# Editing an antibody Fv against a MoaD/ThiS family protein

The target is a MoaD/ThiS family protein from Bacillales.

Target sequence: MVIKVFATFRQIVKGKQVSVEFKDGQTIGQLLQSLIEQFPAFQNELFDEENQLHQHVHVFINGKNIIHGQGLDTILSETDEVALIPPVGGG

Starting Fv, numbered sequentially along each chain: VH: QVQLVQSGAEVKKPGASVKVSCKASGYTFGIDPIHWVRQAPGQGLEWMGWILPFFGMTNYAQKVQGRVTMTADTSTSTAYMDLRSLRSDDTAVYYCARDLYLISLDVWGQGTTVTVSS VL: DIVMTQTPLSLSVTPGQPASISCKSSQSLVDPNGNTYLYWYLQKPGQPPQLLIYEVSNRFSGVPDRFSGSGSGTDFTLKISRVEAEDVGIYYCMQDKLNSATFGQGTKVEIK

Predicted structure:
Amino acid sequence: MVIKVFATFRQIVKGKQVSVEFKDGQTIGQLLQSLIEQFPAFQNELFDEENQLHQHVHVFINGKNIIHGQGLDTILSETDEVALIPPVGGG
Amino acid sequence: QVQLVQSGAEVKKPGASVKVSCKASGYTFGIDPIHWVRQAPGQGLEWMGWILPFFGMTNYAQKVQGRVTMTADTSTSTAYMDLRSLRSDDTAVYYCARDLYLISLDVWGQGTTVTVSS
Amino acid sequence: DIVMTQTPLSLSVTPGQPASISCKSSQSLVDPNGNTYLYWYLQKPGQPPQLLIYEVSNRFSGVPDRFSGSGSGTDFTLKISRVEAEDVGIYYCMQDKLNSATFGQGTKVEIK
């Protein structure tokens, strides 16, 4: 599964996207755990101390924010496009 | 048919500012970055920066950092580039272009000529 | 910043003959997942740039098969198997690996 990344997340993956292990029918939450296994820095970038998605981190599937659907429980297919956008900078 | 249509030519004096618009149509404007690239007469392409329209997130080339502001209005599908404190070496054609990730800059605006002269 | 260096800066080609343009980057354009952020653009006289090749070797939609890209790491080549009159213009390589983009100096291709 390919994950598109932006801004400061590009510094973590050293590029504009990353491939992570995926099985058809996994959730976006499971995909993000696979991302963290590959890039541990994402743990604190994506999730707060209560292990909840940071309020201003945006996760998009096919151009739609997951918060308007099933959130982290949203089920993915092989053809889905995933994007991670960090918080809009403090300034 | 994806299109980027830019505002018309501008003639400015040194010290003024210019705001170029780039109106998108034929796709969902917002999550794909818009880049600005300029070309001085007889010179190569010079990247100026990008904006991620839905979030207002920007990244500027060092040469124009501090003088440029890129903005977007998602309700009108329009990106803007505002360049301040103009100098004669800012005379160029200014292009906007859509960033389609690994395909990169797949659609370009027609260009906006900005002439800075005393 | 990643510097992109093109050679030659100018080419004069007999119609129907091949052309080759080299592009070298100051750093690897390959990411840890194997993506290579190298692109080729053509700017025809009086026109905005247009995308020819994305990710080293992929022809963009509508680009004739006489255009081909190759290379790896830091060394890349654009080839035109048979130059036609409509191929006249300035060719740019470009990288956009991280949050910024840089263009090569351009290679002007003319028909002699």

All structures and binding outcomes here are computed predictions rather than measurements.

## Round 1

With heavy-chain F to L at position 55 and light-chain L to W at position 98, how does binding compare with the starting design?

Prediction: The variant binds more weakly, so the start remains the working design. Heavy-chain F55 in CDR-H2 lies against target H58, F60, I85 and V88, while light-chain L98 in CDR-L3 meets target R10 and K14. The variant cannot be placed reliably. Leucine may cover too little surface, or tryptophan may crowd its site.

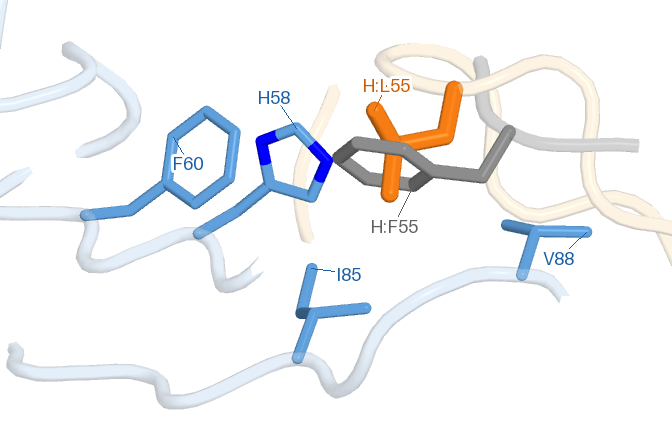
Heavy-chain F to L at position 55, with the old side chain gray, the new one orange, and target H58, F60, I85 and V88 blue. Each close-up shows one of several predicted models, with close polar atoms joined by dashes; a bond that most other predictions lack is treated as absent in the text.

## Round 2

Will heavy-chain P to M at position 33 and M to R at position 57, plus light-chain N to F at position 99, strengthen binding?

Prediction: No, binding weakens, and the edits are dropped. Heavy-chain P33 touches target F6, and heavy-chain M57 touches target A7 and P86. Light-chain N99 hydrogen-bonds to target R10 and the A7 backbone, which a phenylalanine side chain cannot do. The variant's placement is uncertain, and no single edit can be blamed.

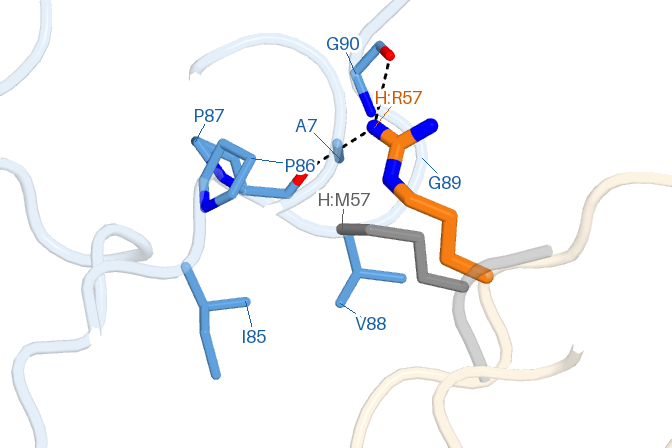
Heavy-chain M to R at position 57, with target A7 and I85 through G90.

## Round 3

Would the Fv bind better or worse after light-chain D to K at position 31?

Prediction: Worse, apparently, so aspartate stays. This CDR-L1 residue grazes target K14 through Q17. No dependable pose emerges for the variant, but repulsion from target K14 and K16 is a plausible cause.

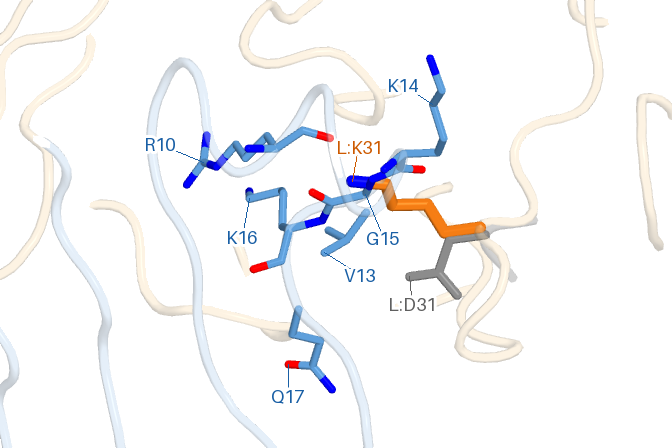
Light-chain D to K at position 31, overlaid on the earlier design's pose, with target R10 and V13 through Q17.

## Round 4

What's the likely effect of heavy-chain L to M at position 102 with light-chain N to D at position 33?

Prediction: Likely no real change, and neither edit is kept. Methionine preserves leucine's contact with target Q17. Aspartate stays against target V18 and adds hydrogen bonds to S19. Packing lost elsewhere, on target F6 and G15, may offset those bonds.

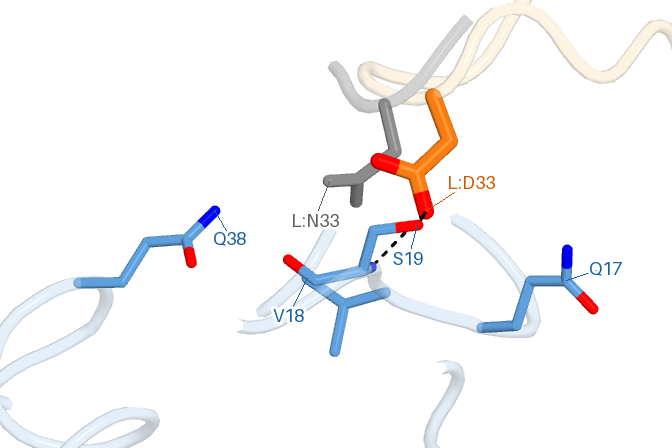
Light-chain N to D at position 33, with target Q17, V18, S19 and Q38.

## Round 5

How does a variant with heavy-chain F to S at position 54 and Y to F at position 101 compare with the working design?

Prediction: It binds more tightly, and both edits carry forward. Serine gives up the packing on target F60. In CDR-H3, the ring at 101 loses its hydroxyl, keeps target K4 and trades F6 for Q17. Light-chain N35 gains a hydrogen bond to target Q17, while heavy-chain F55 loses target V88. The fit around Q17 may improve, but neither edit is tested alone.

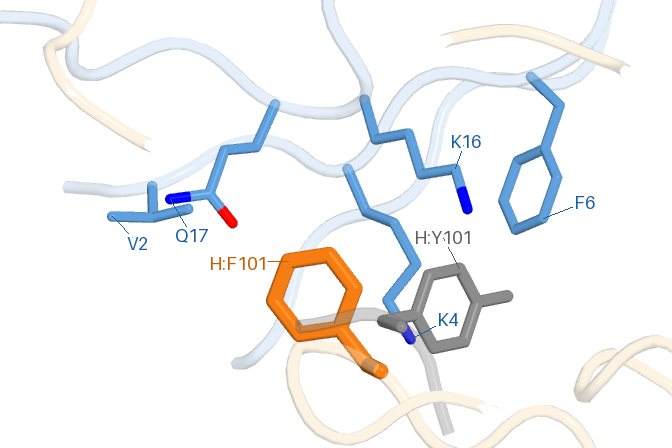
Heavy-chain Y to F at position 101, with target V2, K4, F6, K16 and Q17.

## Round 6

Will heavy-chain L to Y at position 52 and F to Y at position 55 let the Fv engage the target more strongly?

Prediction: No, less strongly, so both are discarded. Heavy-chain Y52 keeps target F6 and hydrogen-bonds to the A7 backbone but loses I85. Heavy-chain Y55 retains phenylalanine's partners. Light-chain L98 and N99 lose interactions with target R10, suggesting that larger, more polar side chains on this hydrophobic patch disturb the neighboring fit.

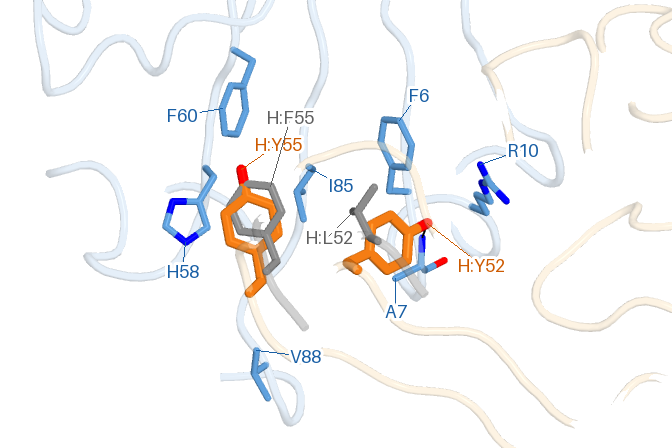
Heavy-chain L to Y at position 52 and F to Y at position 55, with target F6, A7, H58, F60 and I85.

## Round 7

Would binding be better or worse after light-chain P to M at position 32?

Prediction: Neither, it should be similar, and proline stays. Proline rests on target K14, whereas methionine reaches target F39, and light-chain D31 loses its contact with target G15. The exchange appears roughly even.

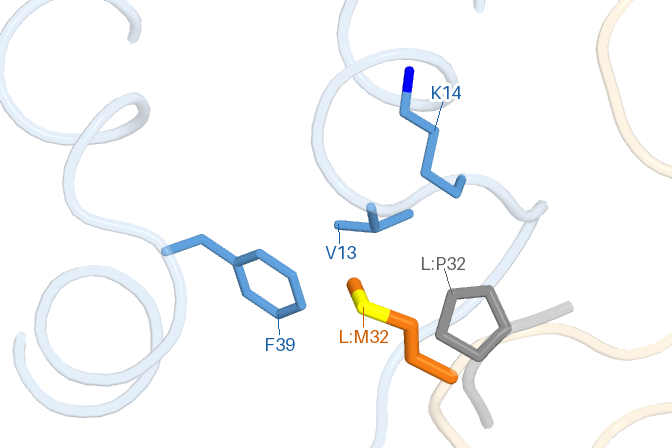
Light-chain P to M at position 32, with target V13, K14 and F39.

## Round 8

What's the likely effect of light-chain K to T at position 97?

Prediction: Likely little difference, so the edit is left out. Lysine only brushes target K14, G15 and K16, and threonine only brushes the latter two. Contacts shuffle elsewhere, but this CDR-L3 side chain seems to contribute little.

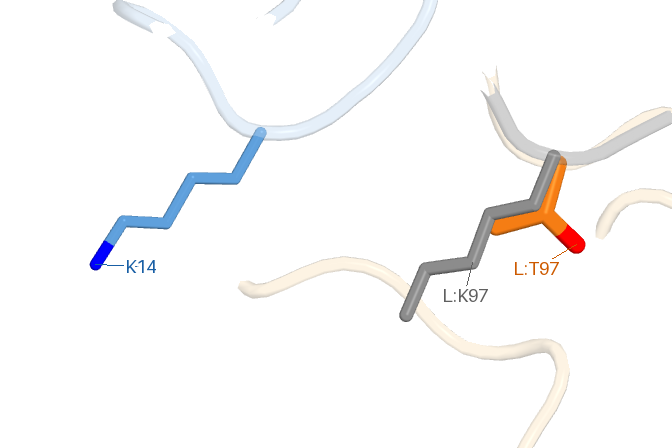
Light-chain K to T at position 97, with target K14.

## Round 9

How does the Fv bind with light-chain N to G at position 33 and Y to H at position 37?

Prediction: It binds far more weakly than the working design, which stands. Light-chain N33 touches target V18 and hydrogen-bonds to the Q17 backbone. Light-chain Y37 lies against target K16 and bonds to its backbone. The variant has no trustworthy pose, but glycine may loosen CDR-L1, and histidine may lack tyrosine's reach.

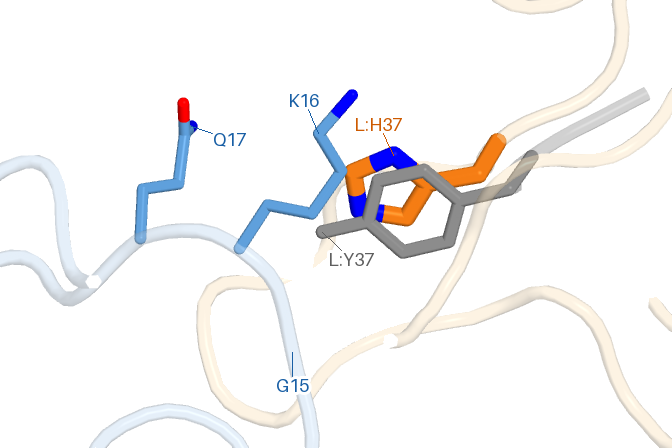
Light-chain Y to H at position 37, with target G15, K16 and Q17.

## Round 10

Will light-chain D to S at position 31 let the Fv engage the target more strongly?

Prediction: Yes, more strongly, and serine is adopted. Aspartate sits against target G15 in the working design, while serine only skims K14 and G15. No new contact explains the gain; a small, neutral residue may simply be easier to accommodate here.

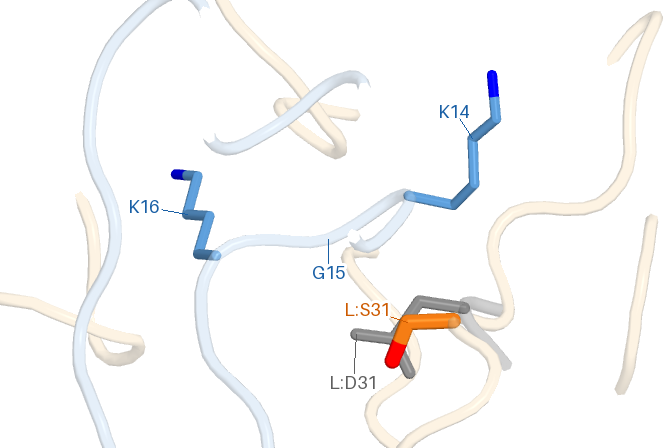
Light-chain D to S at position 31, with target K14, G15 and K16.

## Round 11

Would the Fv bind better or worse after heavy-chain F to E at position 101 and L to P at position 102?

Prediction: About the same, so neither is retained. Glutamate still lies along target K4 and K16 and adds a salt bridge to K16. Both positions lose target Q17, however, and light-chain D96 loses a backbone hydrogen bond to target K16. These changes may cancel.

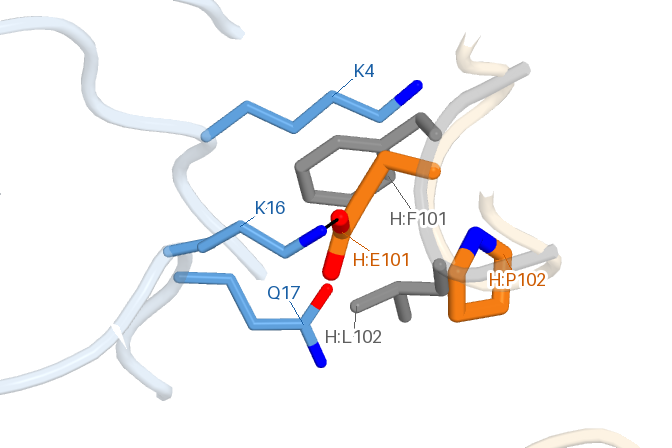
Heavy-chain F to E at position 101 and L to P at position 102, with target K4, K16 and Q17.

## Round 12

What's the likely effect of heavy-chain P to E at position 33 with light-chain N to F at position 35?

Prediction: Likely a gain in binding, and both join the working design. The CDR-H1 proline has no consistent partner at this stage, whereas glutamate forms a salt bridge with R10 on the target's helix. Phenylalanine gives up asparagine's hydrogen bond to target Q17 but keeps the packing. The charge pair is an appealing explanation, though its effect is not isolated.

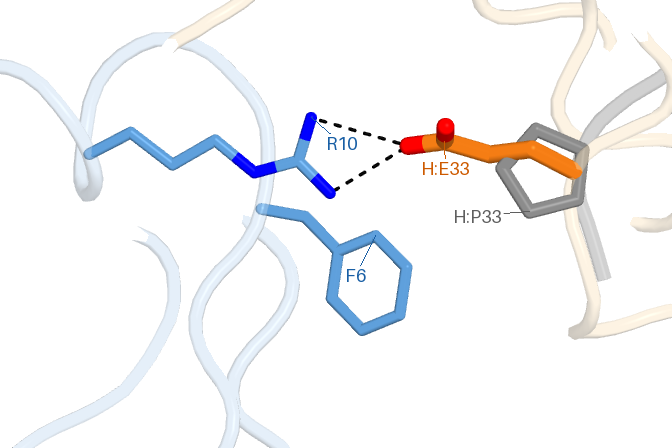
Heavy-chain P to E at position 33, with target F6 and R10.

## Round 13

How does binding compare after heavy-chain I to L at position 31 and light-chain S to E at position 31?

Prediction: The variant binds much as the working design does and is set aside. Leucine, like isoleucine, makes only glancing contact around target K4 and F6. Glutamate hydrogen-bonds to target Q17, but light-chain F35 and Y37 lose interactions with that residue, perhaps balancing the addition.

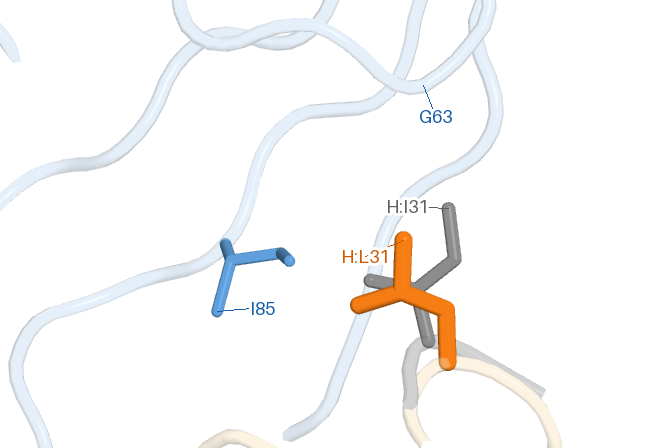
Heavy-chain I to L at position 31, with target G63 and I85.

## Round 14

Will light-chain P to D at position 32 make the Fv bind more strongly?

Prediction: No, about as strongly, so proline remains. Its packing on target K14 gives way to faint contact with V13 and K14. The new aspartate forms no salt bridge despite the nearby lysine, although heavy-chain D99 gains one with target K16.

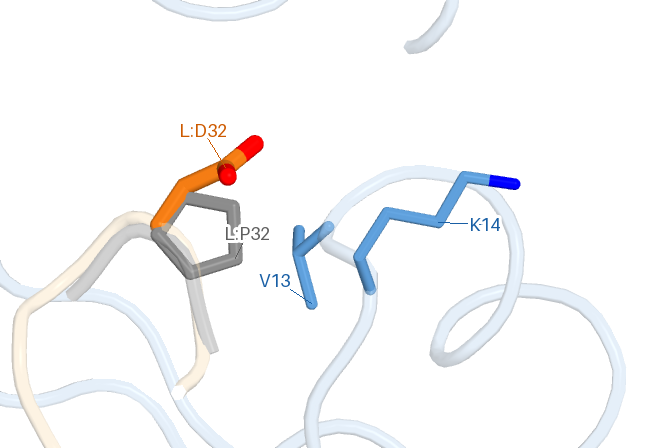
Light-chain P to D at position 32, with target V13 and K14.

## Round 15

Would binding be better or worse after heavy-chain S to E at position 54 and L to S at position 100, plus light-chain S to T at position 100?

Prediction: Better, and all three are kept. None of the old residues contacts the target consistently. Of the new ones, only heavy-chain S100 does, through a backbone hydrogen bond to target K4. Heavy-chain I31 gains target I85 and heavy-chain D99 gains a salt bridge to target K16, while packing on target V2 and a hydrogen bond to K16 are lost. CDR-H3 may settle more favorably, but the credit belongs to the set.

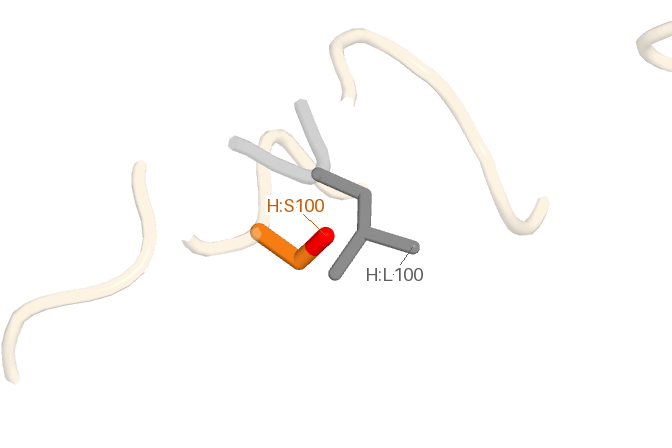
Heavy-chain L to S at position 100, with no target residue near enough to draw.

## Round 16

What's the likely effect of heavy-chain M to W at position 57 and D to W at position 99?

Prediction: Likely a large loss in binding, so both are rejected. Heavy-chain W57 keeps target A7 and V88 and adds T8, P86 and P87. Heavy-chain W99 leans on target K16 but forfeits aspartate's salt bridges to K4 and K16. Some packing on target F6, F60 and I85 also disappears. The added surface apparently cannot make up for these losses.

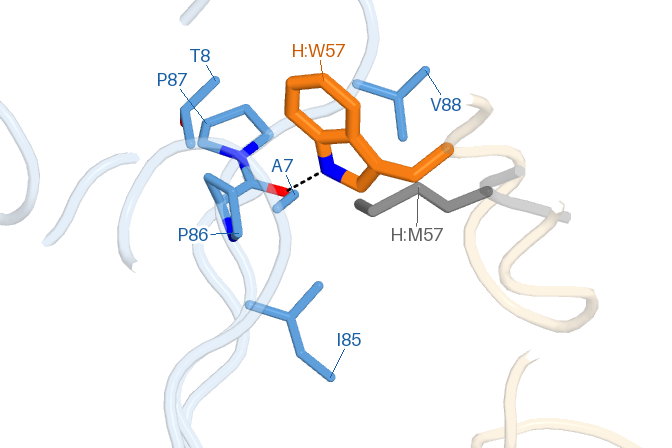
Heavy-chain M to W at position 57, with target A7, T8 and I85 through V88.

## Round 17

How does a variant with heavy-chain D to I at position 99 and light-chain Y to T at position 37 compare with the working design?

Prediction: It binds more weakly and is not kept. Isoleucine cannot form the salt bridges to target K4 and K16. The short threonine loses tyrosine's packing and hydrogen bonds along target G15 through Q17. Either loss could outweigh the contacts gained by heavy-chain F101 and light-chain F35.

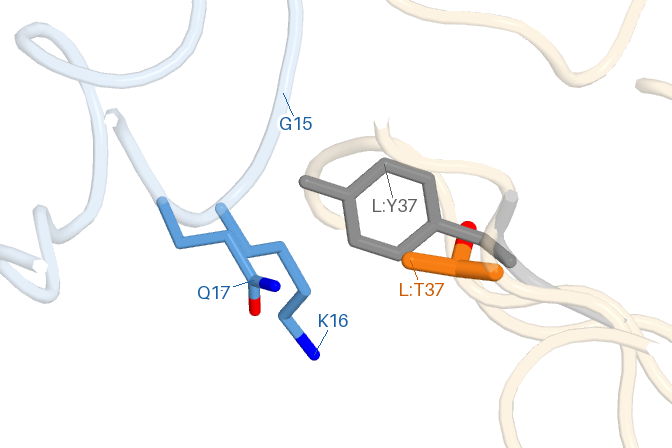
Light-chain Y to T at position 37, with target G15, K16 and Q17.

## Round 18

Will heavy-chain F to R at position 101 let the Fv engage the target more strongly?

Prediction: No, less strongly, so phenylalanine stays. Arginine keeps target E81 and hydrogen-bonds to the V2 and D80 backbones, but loses K4. Tyrosine, phenylalanine and glutamate here all lie against that lysine, suggesting that a positive side chain suits it poorly.

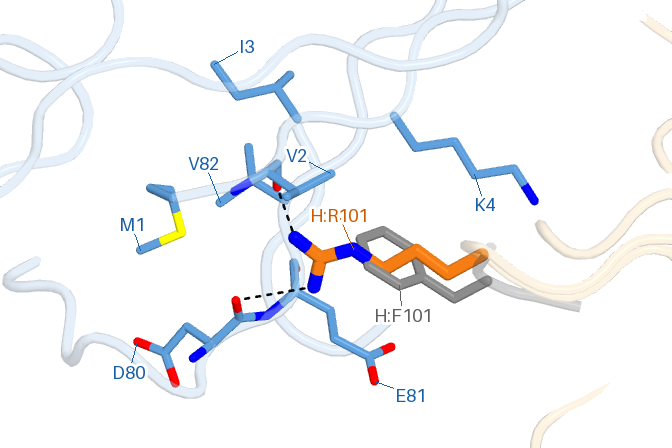
Heavy-chain F to R at position 101, with target V2, K4, D80 and E81.

## The final design and what the target wants

The best design comes from round 15 and includes the edits of rounds 5, 10 and 12. It is predicted to bind far better than the start, with a confidently modelled interface.

Final sequences: VH: QVQLVQSGAEVKKPGASVKVSCKASGYTFGIDEIHWVRQAPGQGLEWMGWILPEFGMTNYAQKVQGRVTMTADTSTSTAYMDLRSLRSDDTAVYYCARDSFLISLDVWGQGTTVTVSS VL: DIVMTQTPLSLSVTPGQPASISCKSSQSLVSPNGFTYLYWYLQKPGQPPQLLIYEVSNRFSGVPDRFSGSGSGTDFTLKISRVEAEDVGIYYCMQDKLNTATFGQGTKVEIK

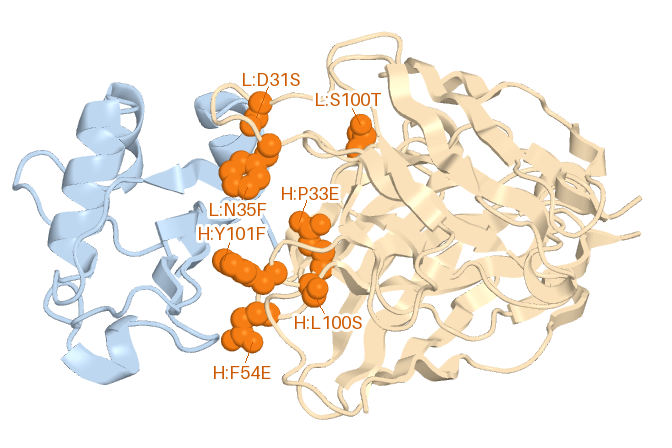
The final complex, with the target pale blue, the binder pale orange and side chains that differ from the start as orange spheres.

The predictions favor acidic side chains placed to pair with the target's basic residues: heavy-chain E33 with target R10, heavy-chain D99 with target K4 and K16, and light-chain D96 with target K16. They also favor nonpolar heavy-chain I31, L52, F55 and M57 over the patch formed by target F6, A7, F60, I85 and V88, and heavy-chain F101 against target K4.

Along target K14 through V18, the preferred light chain has a small, neutral S31, a polar N33, an aromatic F35 and a Y37 that both packs and hydrogen-bonds. Light-chain L98 adds packing on target R10 and K14, and light-chain N99 supplies hydrogen bonds to target A7 and R10.

Single edits argue against positive charge at light-chain 31 and heavy-chain 101. Combined edits, with less certainty about each position, argue against replacing heavy-chain D99 or F55, shortening light-chain Y37, or enlarging heavy-chain 52 and 57 or light-chain 98 and 99. New contacts often bring no predicted gain when they cost existing salt bridges or packing.